# Reshaping a nanobody against a nucleotidyltransferase domain

A phenylalanine stood out near the start of the target, on a helical stretch it shared with proline and leucine. That target was a nucleotidyltransferase domain-containing protein from Actinomycetota, and our binder was a nanobody.

The target sequence: MAPLTQLVLMSFGPPLVIAEEFEEIKGLEGLFIFGSWAARQSGQSGPSPRDIDVLVVGVVDRDTAYDAAIQSERRLGREVNVTIRTSQQWTNANDAFSMQVKESPQLKLL

The starting nanobody: QVQLQESGGGLVQAGGSLRLSCAASGSSISGMLAGWYRQAPGKQREFVAISYLGEGVAAGSVKGRFTISRDNAKNTVYLQMNSLEPEDTAVYYCNVQDYGSDYWGQGTQVTVSA

Predicted complex (target, then binder):
Amino acid sequence: MAPLTQLVLMSFGPPLVIAEEFEEIKGLEGLFIFGSWAARQSGQSGPSPRDIDVLVVGVVDRDTAYDAAIQSERRLGREVNVTIRTSQQWTNANDAFSMQVKESPQLKLL
Amino acid sequence: QVQLQESGGGLVQAGGSLRLSCAASGSSISGMLAGWYRQAPGKQREFVAISYLGEGVAAGSVKGRFTISRDNAKNTVYLQMNSLEPEDTAVYYCNVQDYGSDYWGQGTQVTVSA
């Protein structure tokens, strides 16, 4: 009983759009949504998010990742901000950004 | 908190079909991101499909052949695999997430013979 609603939800669902646009990027080892969007979806109170924060983990080409973000923006009608980290940087969590994201609501897409 | 059990794997000839099931227990997964991943011997685990809010998307390499779905009343996620090819041979893993939490099943073997 999902076929009719499937197309509409995919058109408005950040997780599905982000996953679809980024999944073929070479060197991708992890893909996350974090920030205020993830916080609102997890039930935390706050302002409606203006943008979608995406963490790309891996050894990836920056231009390819930014192109995926642009395509995501067009489909979602919302700004998509990309942060890139190597697997080592993310696993070690030895910078303030990585520590903060690991301690906050996040959705691991890939 | 969430335990996942995959089933439905097995041996199938090229061109055949299989349906994998991932039964969840402990908590409802209806609001969670659910996904299927696979790992062939000597390769990294790769994305196959994800489902969110009852809708799904599949990886480009299996798009049109594999469809993820779920039945929230049965707390179960499915992967329908059609037109199977030998390169689809892998252990298939079910995954679900509740923001900050990450749960994996034990995996089910799918083997596609020429």

Every structure, gain and loss here was a computational estimate, not a measurement. Residues were numbered sequentially along each chain, without an antibody scheme. Each mutant was built on the best design so far, the template, which at the outset had no reliable placement on the target.

## Y99V

Y99V was predicted to weaken binding. It traded an aromatic ring in the binder's third loop, CDR3, for a small branched side chain. Neither version docked convincingly, so contacts could not explain the loss.

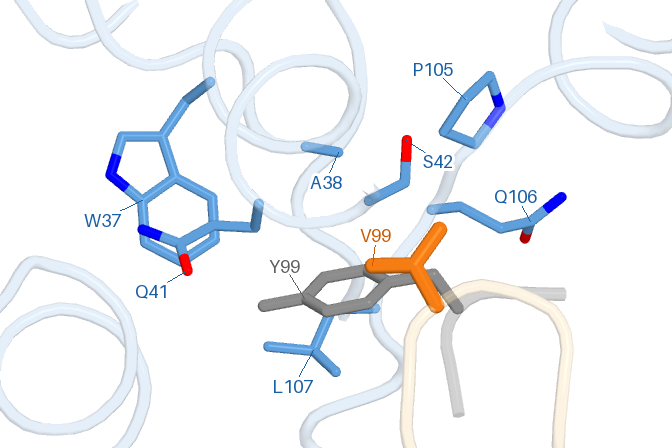
Y99V, with the old side chain gray, the new one orange, and target residues including Ala38, Gln41 and Leu107 blue. Dashes in these pictures mark polar contacts in a single prediction; the text follows the consensus of the predictions, so the two can differ.

## Y99D+G100N

With Y99D+G100N in place, the nanobody was expected to bind more loosely. CDR3 gained an acid and an amide but still found no clear position. The starting design remained the template.

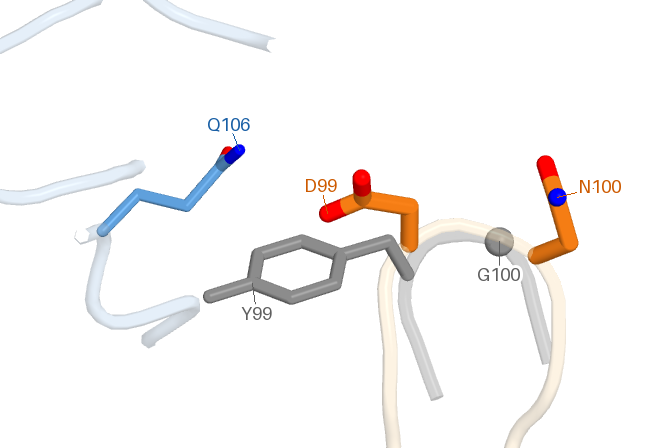
Y99D+G100N near target Gln106, with the old binder laid onto the new pose.

## L33V+G100R

The computed verdict on L33V+G100R was affinity-reducing. A CDR1 leucine became shorter, and a flexible CDR3 glycine became a long cation. Again there was no trustworthy interface to interpret, and the pair was dropped.

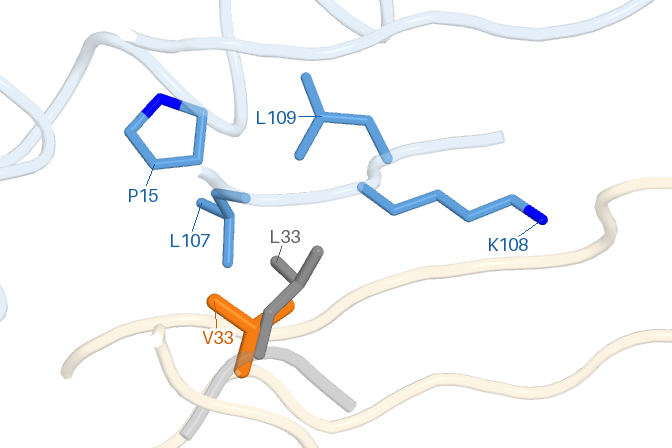
L33V beside target Pro15, Leu107, Lys108 and Leu109.

## G100N

G100N was predicted to improve binding. The nanobody now had a definite pose, in which Asn100 rested against target Ser42 and hydrogen-bonded to its backbone. Glycine has no side chain to offer such a bond, and replacing it may also have steadied CDR3. This mutant became the template.

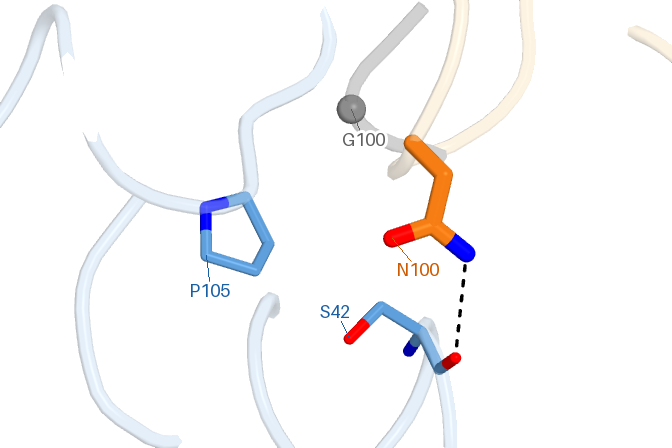
G100N near target Ser42 and Pro105, with the old binder laid onto the new pose.

## Y99K

Once Y99K was introduced, the modelled binding became far looser. In the template, Tyr99 lay against target Ile33, Ala38, Gln41, Ser42, Gln106 and Leu107, and its backbone hydrogen-bonded to that of Gln106. With lysine, no dependable pose remained, perhaps because this uncharged patch accommodated a charge poorly.

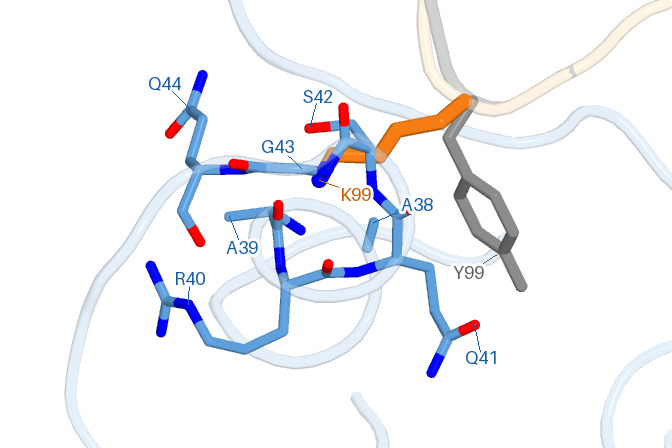
Y99K overlaid on the template's pose, near target Ala38, Gln41 and Ser42.

## I50F+V57G+Y99L

I50F+V57G+Y99L was rated strongly affinity-reducing in the prediction. In CDR2, Ile50 had touched target Leu16, and Val57 had met Leu16 and Glu20. Phenylalanine may have crowded that helix while glycine removed packing, but the Tyr99 ring went too, so the loss of a clear pose had no single identifiable cause.

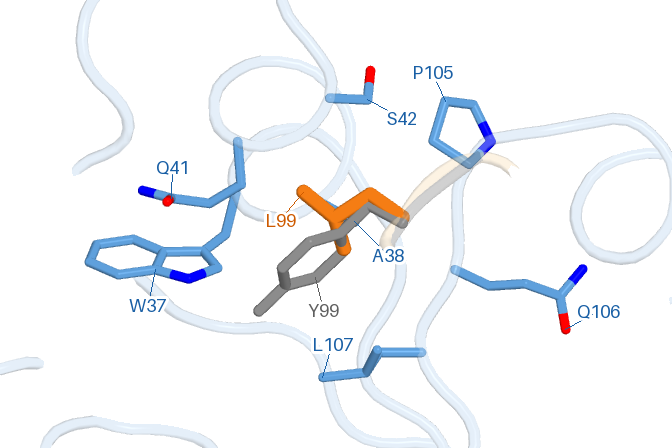
Y99L overlaid on the template's pose, near target Trp37, Gln41 and Leu107.

## L33R+A58V+Y99R

L33R+A58V+Y99R was predicted to weaken binding greatly. Binder Leu33 and Tyr99 had both leaned on target Leu107, while Ala58 in CDR2 only grazed target Glu23. Bringing arginines to a greasy leucine plausibly unsettled the complex, which could no longer be placed reliably.

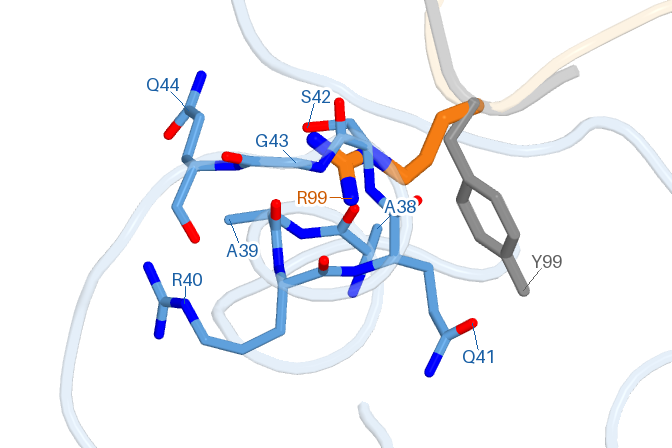
Y99R overlaid on the template's pose, near target Ala38, Arg40 and Ser42.

## I50Y+G56F+Q97P

Carrying I50Y+G56F+Q97P, the nanobody was expected to bind much more loosely. Large rings replaced Ile50, which sat against target Leu16, and Gly56, which skimmed it. Proline replaced CDR3's Gln97, which had hydrogen-bonded to the backbone of target Lys108. Crowding, the missing bond or a distorted loop could each have cost the defined pose.

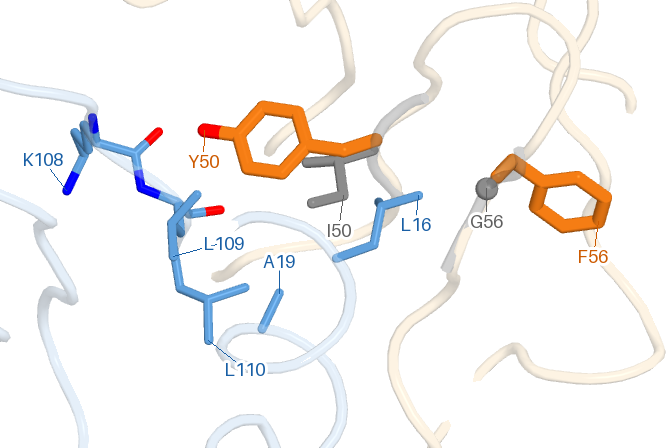
I50Y+G56F overlaid on the template's pose, near target Leu16, Ala19 and Leu109.

## Y52W+D98R

The prediction marked Y52W+D98R as affinity-reducing. Tyr52 in CDR2 had covered target Pro15 and Leu16, while Asp98 in CDR3 just brushed Gln106 and Leu107. The docking became uncertain, possibly through the larger ring or the reversed charge.

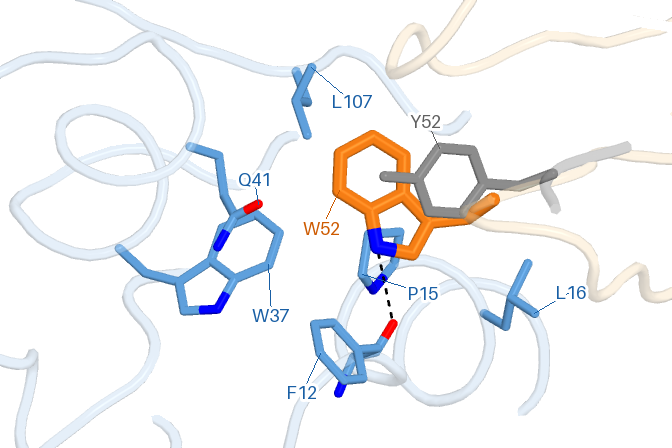
Y52W beside target Phe12, Pro15 and Leu16.

## L33S

L33S was predicted to weaken binding sharply. Binder Leu33 had made a hydrophobic contact with target Leu107, and small, polar serine left no credible pose. As a single substitution, it suggested that nonpolar bulk mattered at this CDR1 position.

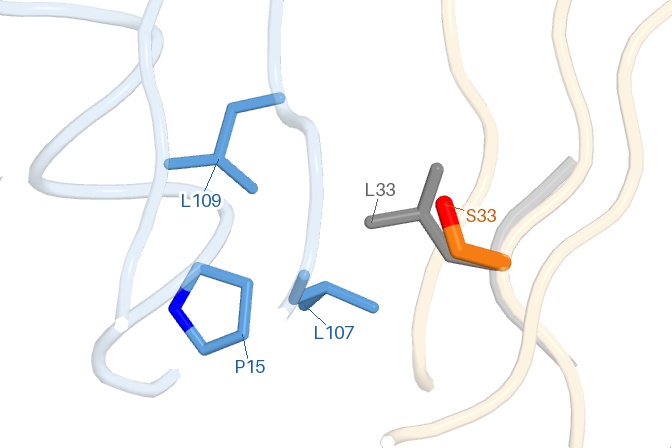
L33S overlaid on the template's pose, near target Pro15, Leu107 and Leu109.

## E55M+Y99H

With E55M+Y99H in place, the modelled grip was far looser. Glu55 in CDR2 had rested on target Leu16, and Tyr99 had bridged the Ser42 helix and the Leu107 loop. Histidine may have been a poor fit there, but with no settled pose its effect could not be separated from methionine's.

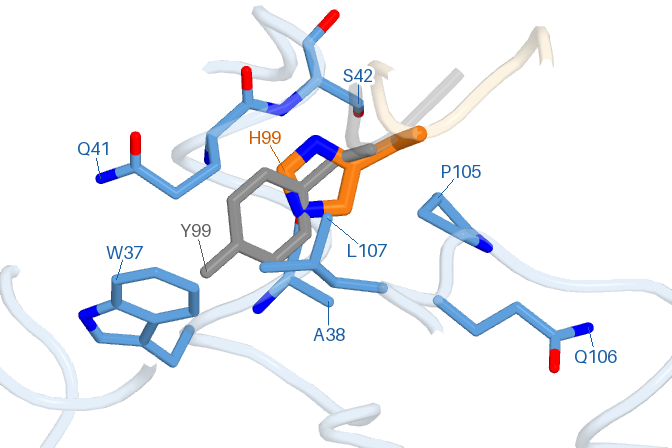
Y99H among target Trp37, Gln41, Ser42 and Leu107.

## Q97Y

Q97Y came out as affinity-reducing in the calculation. Binder Gln97 had lain along target Leu107 and Lys108, bonding to the latter's backbone. Tyrosine gave no reliable placement, perhaps because a rigid ring could not follow the path of a flexible hydrogen-bond donor.

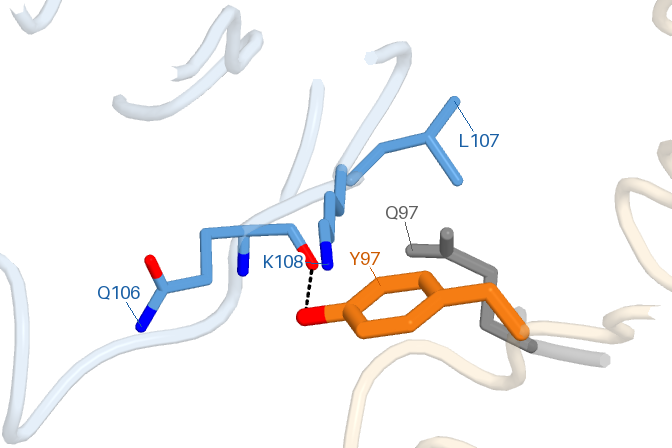
Q97Y beside target Gln106, Leu107 and Lys108.

## Y52I+Y99I

Y52I+Y99I was predicted to weaken binding severely. The binder lost both the ring over target Pro15 and Leu16 and the ring beside Gln41 and Leu107, and its position became indeterminate. Isoleucine is hydrophobic too, so shape probably mattered at one site or both.

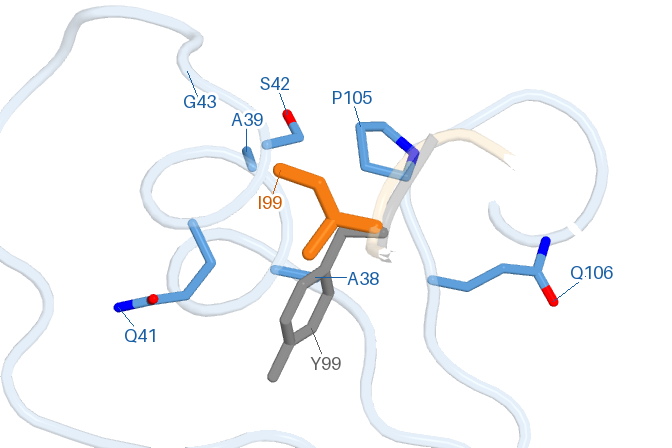
Y99I overlaid on the template's pose, near target Ala38, Gln41 and Gln106.

## Y99R

Once Y99R was made alone, the nanobody was expected to bind far more loosely. The broad contact of Tyr99 around target Ala38 and Gln106 gave way to an unresolved pose. Echoing lysine, this suggested that a long cation did not suit the patch. The template still carried only G100N.

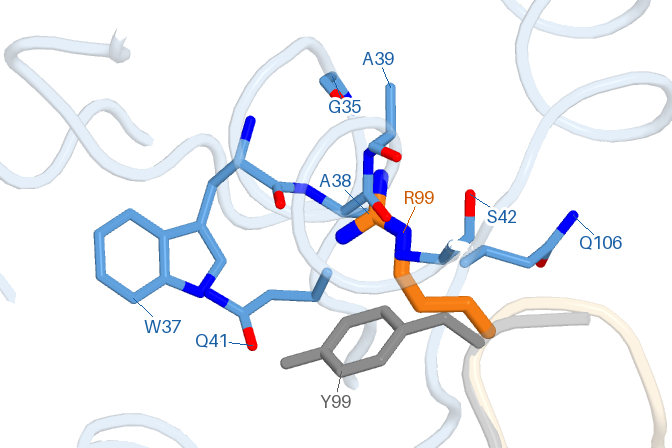
Y99R overlaid on the template's pose, near target Trp37, Ala38 and Gln106.

## E55Q

The computed verdict on E55Q was affinity-enhancing. This CDR2 residue lay against target Leu16 both before and after, so the contacts alone did not explain the gain. A neutral amide may have cost less than a carboxylate to shield from water beside leucine. E55Q joined the template.

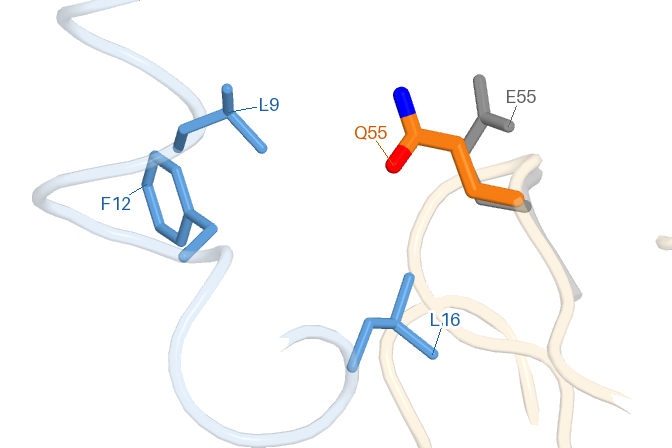
E55Q beside target Leu9, Phe12 and Leu16.

## L53I

L53I was predicted to weaken binding. Both isomers reached from CDR2 to target Phe12, so no partner was lost. Branching closer to the backbone may have fitted the ring less snugly, and the template kept its leucine.

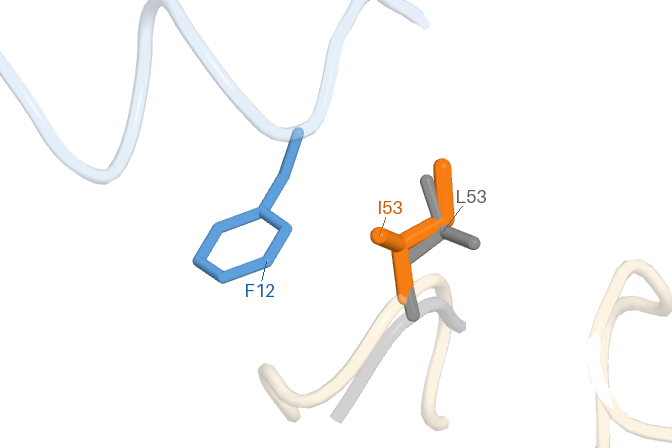
L53I beside target Phe12.

## D98G+S101A

With D98G+S101A, the modelled binding became much looser. Binder Asp98 had only glanced off target Gln106 and Leu107, and Ser101 had no lasting partner, so direct contacts hardly explained why the pose became unreliable. These polar side chains may instead have supported the shape of CDR3.

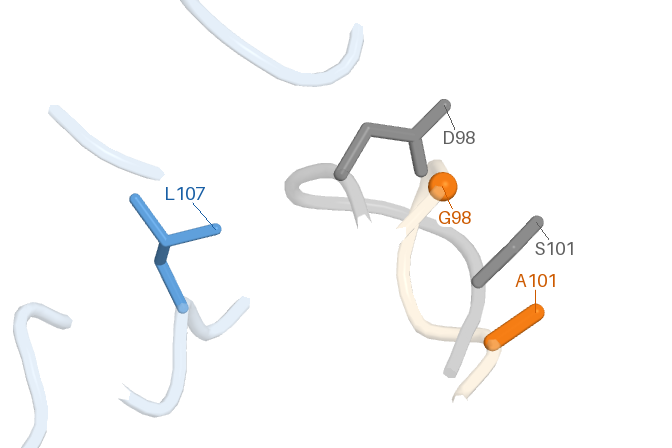
D98G+S101A near target Leu107.

## L53F+Q97R+Y99V

L53F+Q97R+Y99V was rated strongly affinity-enhancing in the prediction. Binder Phe53 kept the contact with target Phe12, now ring against ring. Arg97, a flexible donor like glutamine, preserved the packing on target Leu107 and Lys108 and the bond to the Lys108 backbone. Val99 still met target Ala38, Gln41, Ser42, Gln106 and Leu107, but gave up Ile33, Trp37 and the backbone bond with Gln106. Meanwhile, binder Leu33 shifted from target Leu107 to Leu109.

No single substitution could take the credit. Y99V alone had set the starting design back, so valine either depended on its new context or was outweighed by its companions. All three entered the template.

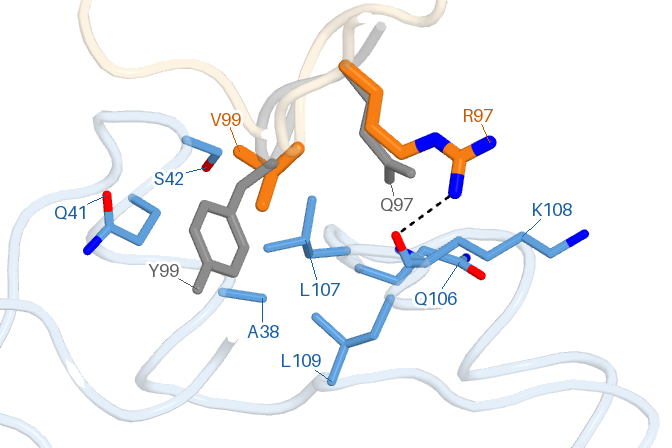
Q97R+Y99V among target Ala38, Gln41, Ser42, Leu107 and Lys108.

## G31D+G56Q

G31D+G56Q was predicted to improve binding. Position 31 in CDR1 still made no persistent contact, and position 56 in CDR2 still only skimmed target Leu16. Elsewhere, binder Gln55 gained a hydrogen bond to the backbone of target Phe12, while the backbone of binder Gly60 lost its bond to Glu23. The benefit may therefore have been indirect, through loop shape. Both substitutions were kept.

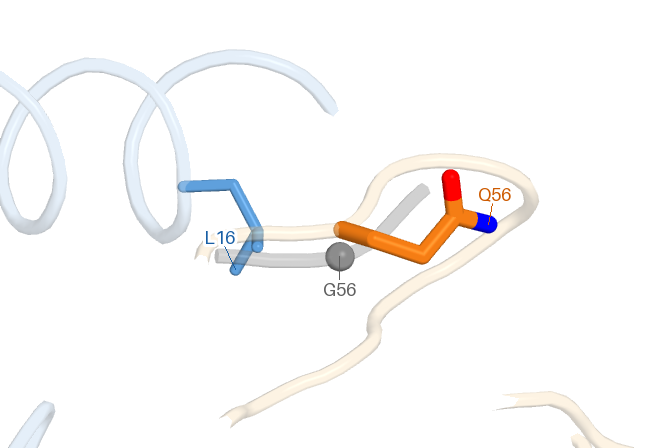
G56Q beside target Leu16.

## G31D+L53F+E55Q+G56Q+Q97R+Y99V+G100N

This combination was the best overall, predicted to bind far better than the start and with a confidently modelled interface.

Its sequence: QVQLQESGGGLVQAGGSLRLSCAASGSSISDMLAGWYRQAPGKQREFVAISYFGQQVAAGSVKGRFTISRDNAKNTVYLQMNSLEPEDTAVYYCNVRDVNSDYWGQGTQVTVSA

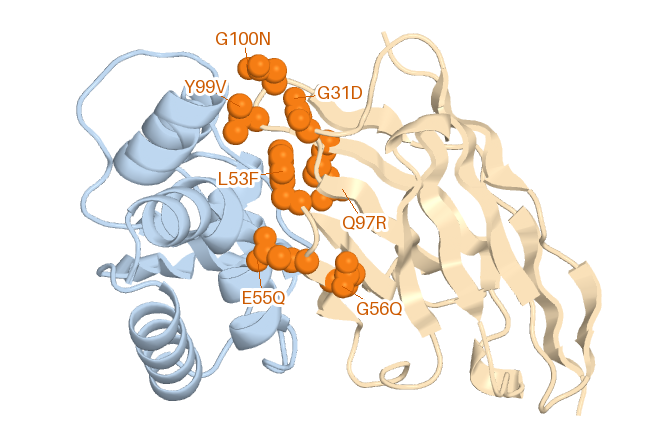
The final complex, with the target pale blue, the binder pale orange and side chains that differ from the start as orange spheres.

So what did this target want? Around its Phe12, Pro15 and Leu16, the predictions favored an uncharged CDR2 surface: aromatic Tyr52 and Phe53, aliphatic Ile50 and Val57, and a neutral amide at 55. Along its Leu107 to Leu110 loop, they favored hydrophobic Leu33 and a flexible donor at 97 reaching the Lys108 backbone. Framework residues, never varied, completed the interface, with binder Tyr37 and Phe47 on target Leu110 and binder Lys63 in a salt bridge with Glu23.

Near target Ser42, the better models held tyrosine or, in the final context, valine at 99. Asparagine at 100 first brought a definite pose, although it was not among the final contacts. The predictions argued against a long cation at 99, a small polar residue at 33, a rigid ring at 97, isoleucine at 53, and trimming Asp98 and Ser101 together, however little those two appeared to touch the target.